The target is the UPF0598 protein C8orf82 homolog from Mus musculus.

Target sequence: MWPPSGAVRNLALVLARSQRARTCSGVERVSYTQGQSPEPRTREYFYYVDHQGQLFLDDSKMKNFITCFKDLQFLVTFFSRLRPNHSGRYEASFPFLSLCGRERNFLRCEDRPVVFTHLLASDSESPRLSYCGGGEALAIPFEPARLLPLAANGRLYHPAPERAGGVGLVRSALAFELSACFEYGPSSPTVPSHVHWQGRRIALTMDLAPLLPAAPPP

Starting antibody Fv, with each chain numbered sequentially: VH: QVQLVQPGAEVKKPGTSVKLSCKASGYTFTSYWMHWVRQAPGQGLEWIGEISPSGGFKNYNQKFKGRATLTVDKSTSTAYMELSSLRSEDTAVYYCAKEPGYSSNNRSYGMDVWGQGTLLTVSS VL: DIVMTQSPDSLAMSLGERVTLNCKASQSVDTYVSWYQQKPGQSPKLLIYWASLLESGVPDRFSGSGSATDFTLTISSVQAEDVADYHCQQYKDIPDTFGQGTKLEIK

All structures and binding effects described here are computer predictions, not laboratory measurements.

## Heavy N105Q and R107L

The first mutant pairs N105Q with R107L in heavy CDR3, and predicted binding is weaker. One mutation lengthens an amide side chain and the other removes a positive charge. Neither the mutant nor the starting antibody can be placed reliably on the target, so contacts cannot explain the drop.

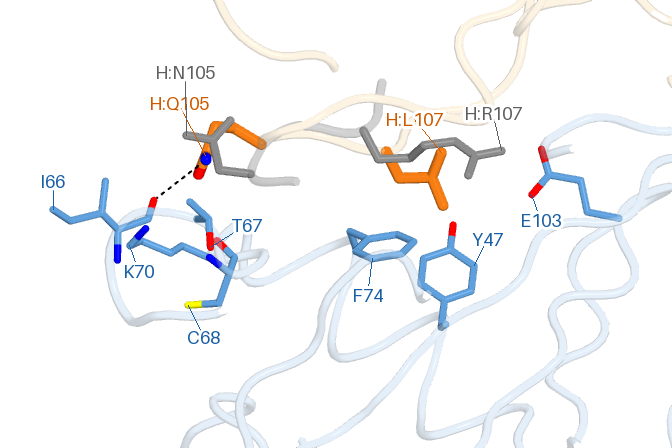
Heavy N105Q and R107L, with old side chains in gray, new ones in orange, and target residues including Cys68, Phe74 and Glu103 in blue. Here and below, any dashes link polar atoms that lie close in one sampled model; the text follows the consensus of the predictions, so the two can differ.

## Heavy R107M and light Y49K

Combining heavy R107M with the light framework mutation Y49K leaves predicted affinity about the same. The binding geometry is still uncertain, and the starting antibody remains the parent sequence.

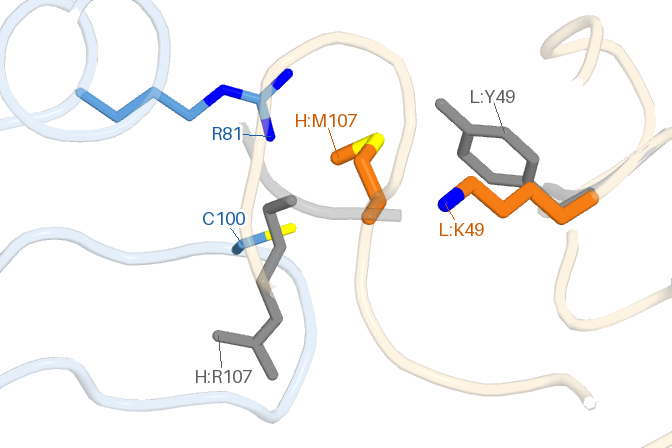
Heavy R107M and light Y49K near target Arg81 and Cys100, with the old binder overlaid on the new pose.

## Heavy N59F and N105S

With N59F in heavy CDR2 and N105S in heavy CDR3, the mutant performs much like the parent sequence in silico. Again there is no dependable structure to interpret, and neither mutation is kept.

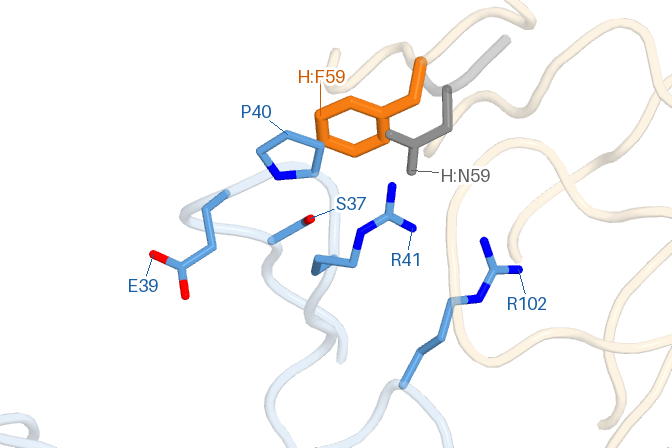
Heavy N59F beside target Ser37, Pro40 and Arg41.

## Heavy N105G and light I94W

Heavy N105G together with I94W in light CDR3 gives a better predicted binder, now with a well-defined position on the target. Heavy Gly105 forms a backbone-to-backbone hydrogen bond with target Cys68. Light Trp94 lies against target Arg41 and hydrogen bonds to it through its own backbone.

Glycine may let the loop bend closer to the target, while an indole ring is a natural partner for arginine's flat, charged group. Either could account for the gain, and both enter the parent sequence.

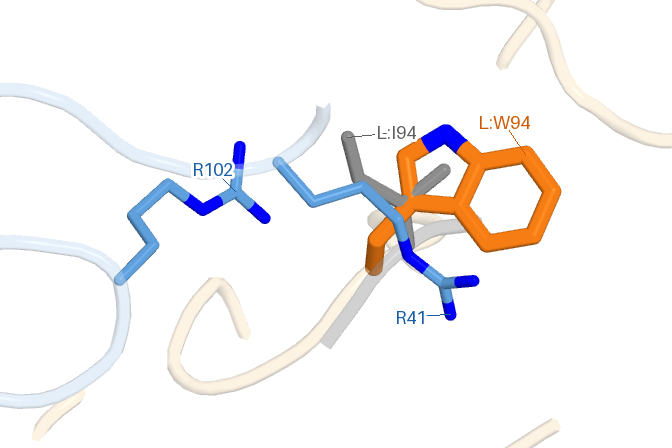
Light I94W with target Arg41 and Arg102.

## Heavy R107M

On its own in the new parent sequence, heavy R107M is predicted to be damaging. Heavy Arg107 forms a salt bridge with target Glu103, hydrogen bonds to target Tyr47 and rests against target Phe69 and Phe74. The mutant has no reliable placement.

Methionine offers a long nonpolar chain without the charged tip, which suggests that the tip matters. The earlier neutral result with R107M came alongside another mutation, in an antibody with no clear interface to lose.

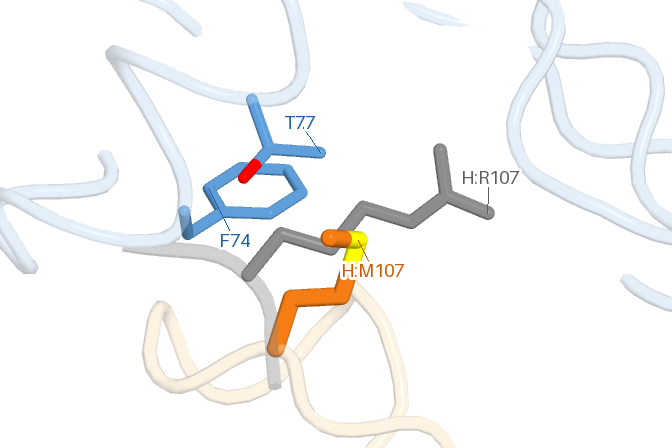
Heavy R107M near target Phe74 and Thr77, with the old binder superimposed on the new pose.

## Heavy E50M

Predicted affinity is far lower with E50M in heavy CDR2. In the parent sequence, heavy Glu50 makes salt bridges with target Arg43 and Arg102; with methionine, the complex is no longer well defined. A neutral side chain probably leaves those positive charges poorly compensated, and the glutamate stays.

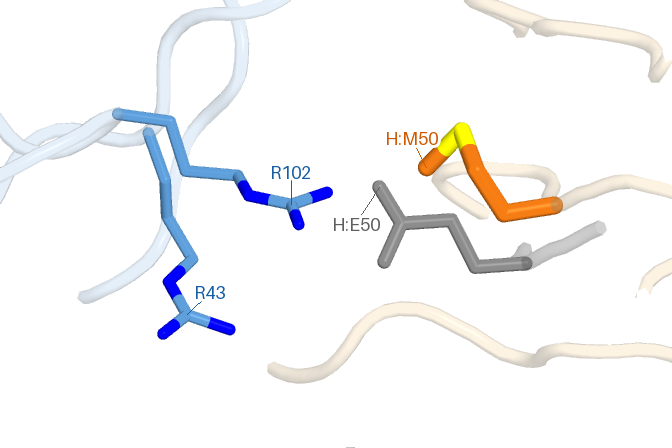
Heavy E50M with target Arg43 and Arg102.

## Heavy G105N and light D30S

This mutant combines heavy G105N with D30S in light CDR1, and it underperforms in silico. The mutations replace the glycine that bonds to target Cys68 and an aspartate that forms a salt bridge with target Arg81. Reduced loop freedom or the missing charge could be responsible, but the mutant's structure is too uncertain to say. Both mutations are dropped.

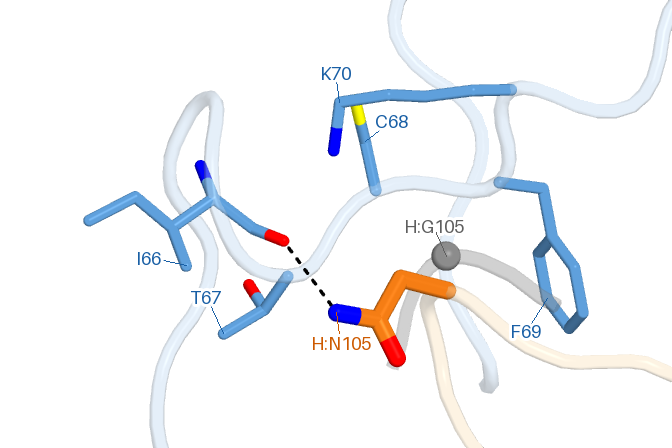
Heavy G105N beside the target stretch from Ile66 to Lys70.

## Light Y32L and L53Q

Y32L in light CDR1 and L53Q in light CDR2 are predicted to be tolerated together, with no clear gain. Light Leu32 still touches target Cys100 but loses the tyrosine's packing against target Gly101 and its hydrogen bonds to the backbone of both residues. Light Gln53 settles against target Gln73, whereas leucine only grazes that residue and target Asp71.

Elsewhere, light Trp94 gains a hydrogen bond to the backbone of target Arg41, while heavy Gly105 and Arg107 lose theirs to target Cys68 and Tyr47. The gains and losses may cancel, and the parent sequence stands.

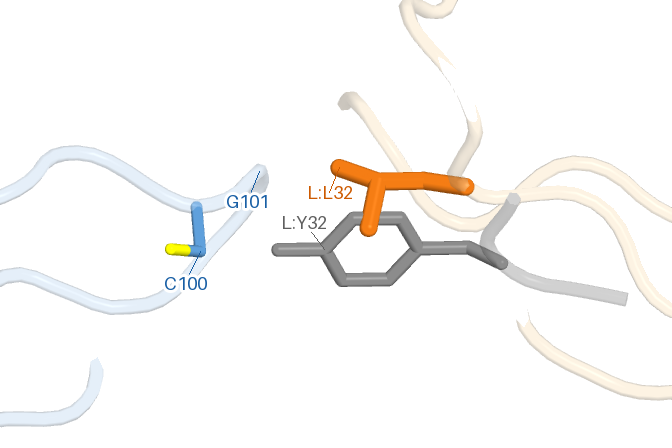
Light Y32L with target Cys100 and Gly101.

## Heavy N59I and G105N

When heavy N59I accompanies heavy G105N, predicted binding is much weaker. In the parent sequence, heavy Asn59 only brushes target Pro40 and Arg41, and the mutant yields no trustworthy structure for comparison. Both mutants that restore heavy Asn105 fare worse, which hints that glycine suits this loop, although neither tests it alone. This pair is also discarded.

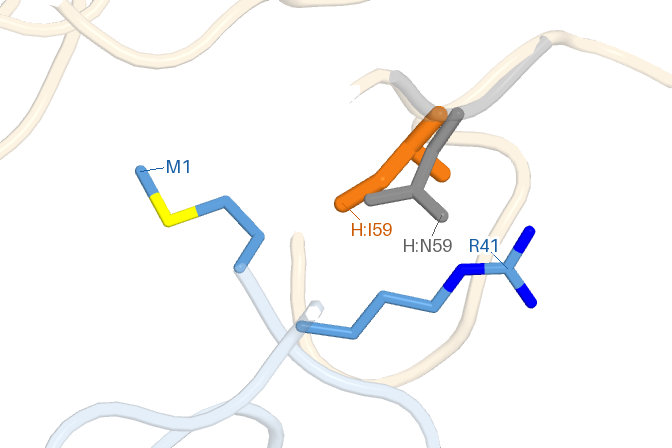
Heavy N59I near target Met1 and Arg41, with the old binder overlaid on the new pose.

## Heavy W33Y and light L53K

The mutant carrying W33Y in heavy CDR1 and light L53K outperforms the parent sequence in silico by a wide margin. Heavy Tyr33 keeps the tryptophan's contact with target Arg43, and also touches target Gly35 and hydrogen bonds to its backbone. Light Lys53 turns leucine's glancing contacts into a salt bridge with target Asp71 and packing against target Gln73.

The wider interface shifts too. Heavy Tyr102 takes over from heavy Arg107 in hydrogen bonding to target Tyr47, and that arginine now sits near the like-charged target Arg43. The backbone of light Asp93 bonds to target Arg102, while heavy Gly105 loses its bond to target Cys68.

The new hydroxyl and positive charge both appear to find suitable partners, but their contributions cannot be separated. Both mutations are carried forward.

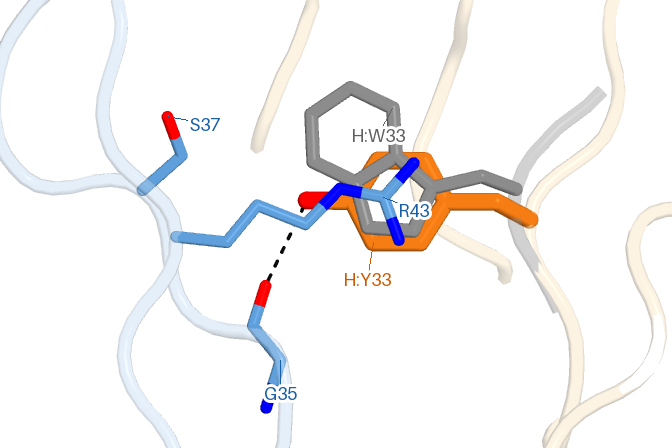
Heavy W33Y with target Gly35, Ser37 and Arg43.

## Heavy F57S

F57S in heavy CDR2 makes little difference to predicted binding. Heavy Phe57 lies against target Gln36 and Ser37. Serine gives up the former but hydrogen bonds to the backbone of the latter, which may offset the loss of the ring. The parent sequence keeps phenylalanine.

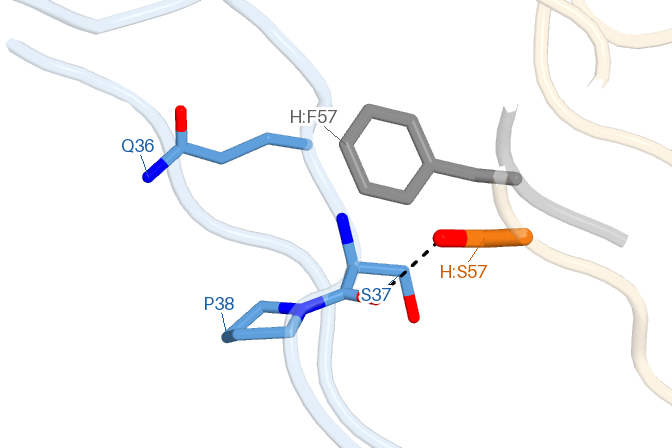
Heavy F57S with target Gln36, Ser37 and Pro38.

## Heavy F57N

With heavy F57N, predicted affinity is essentially unchanged. Asparagine touches target Ser37 without reaching target Gln36, and heavy Ser104 gains a hydrogen bond to the backbone of target Ile66 as heavy Tyr102 loses its bond to target Tyr47. The phenyl ring seems dispensable, but this mutation is not kept.

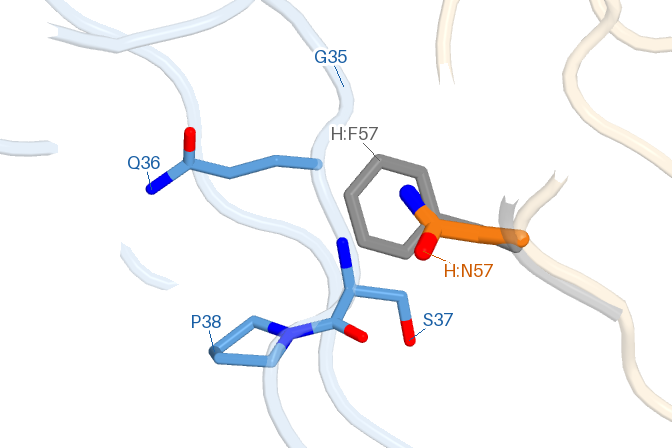
Heavy F57N beside the target loop from Gly35 to Pro38.

## Heavy F57W

Heavy F57W is predicted to be advantageous. Tryptophan preserves the contacts with target Gln36 and Ser37 and extends to target Thr33. Its larger ring probably helps by covering more of this loop, and it joins the parent sequence.

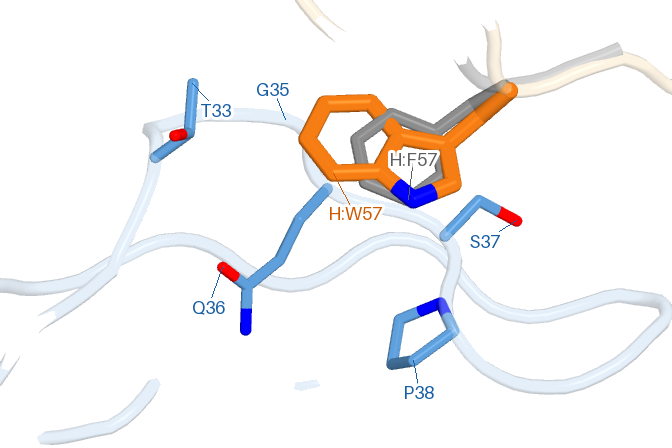
Heavy F57W with target Thr33, Gln36 and Ser37.

## Heavy W57T

The heavy W57T mutant roughly matches the new parent sequence in silico. Threonine loses target Thr33 and Gln36, but hydrogen bonds to the backbone of target Ser37 and touches target Pro40. Nearby, heavy Asn59 engages target Arg41 and heavy Glu50 regains a salt bridge with target Arg102, while heavy Tyr102 loses contact with target Tyr47.

Bulk is apparently not the only way to fit this loop. With no clear gain, tryptophan stays.

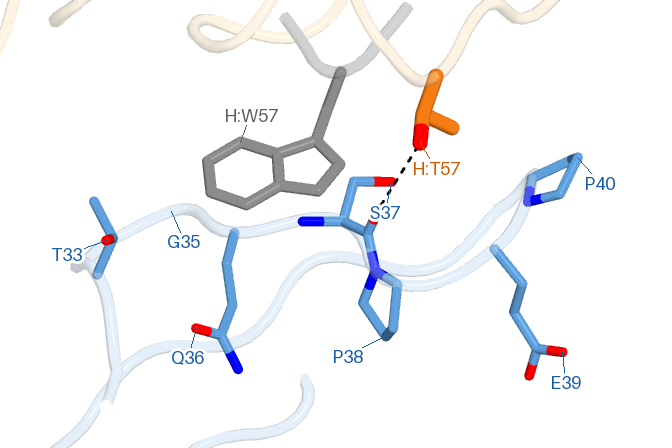
Heavy W57T with target residues including Thr33, Gln36, Ser37 and Pro40.

## What the predictions favor

The best design carries heavy W33Y, F57W and N105G with light L53K and I94W, and is a far better predicted binder than the starting antibody.

Final sequence: VH: QVQLVQPGAEVKKPGTSVKLSCKASGYTFTSYYMHWVRQAPGQGLEWIGEISPSGGWKNYNQKFKGRATLTVDKSTSTAYMELSSLRSEDTAVYYCAKEPGYSSGNRSYGMDVWGQGTLLTVSS VL: DIVMTQSPDSLAMSLGERVTLNCKASQSVDTYVSWYQQKPGQSPKLLIYWASKLESGVPDRFSGSGSATDFTLTISSVQAEDVADYHCQQYKDWPDTFGQGTKLEIK

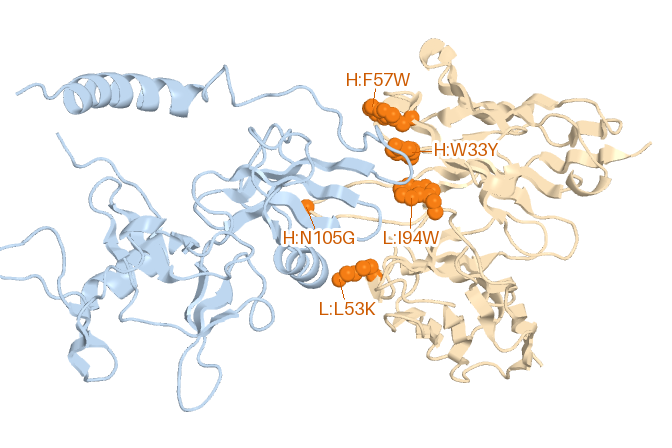
The final complex, with the target in pale blue, the binder in pale orange and side chains that differ from the start as orange spheres.

The predictions favor acidic side chains facing the target's arginines. Heavy Glu50 and Glu99 pair with target Arg43, while light Asp30, Asp93 and Asp96 meet target Arg81, Arg41 and Arg102, respectively. Positive charges suit heavy Arg107 and light Lys53, opposite target Glu103 and Asp71.

Aromatic rings supply much of the modelled packing. Light Trp94 covers target Arg41 through Arg43, heavy Tyr102 sits against target Tyr45, Tyr47, Leu57 and Phe69, and light Trp50 rests on the target helix around Phe74. Heavy Tyr33 and Trp57 line the target loop from Thr33 to Ser37, although threonine does about as well at heavy position 57.

The predictions argue against replacing heavy Glu50 or Arg107 with nonpolar residues and, more tentatively, against restoring asparagine in place of the flexible heavy Gly105.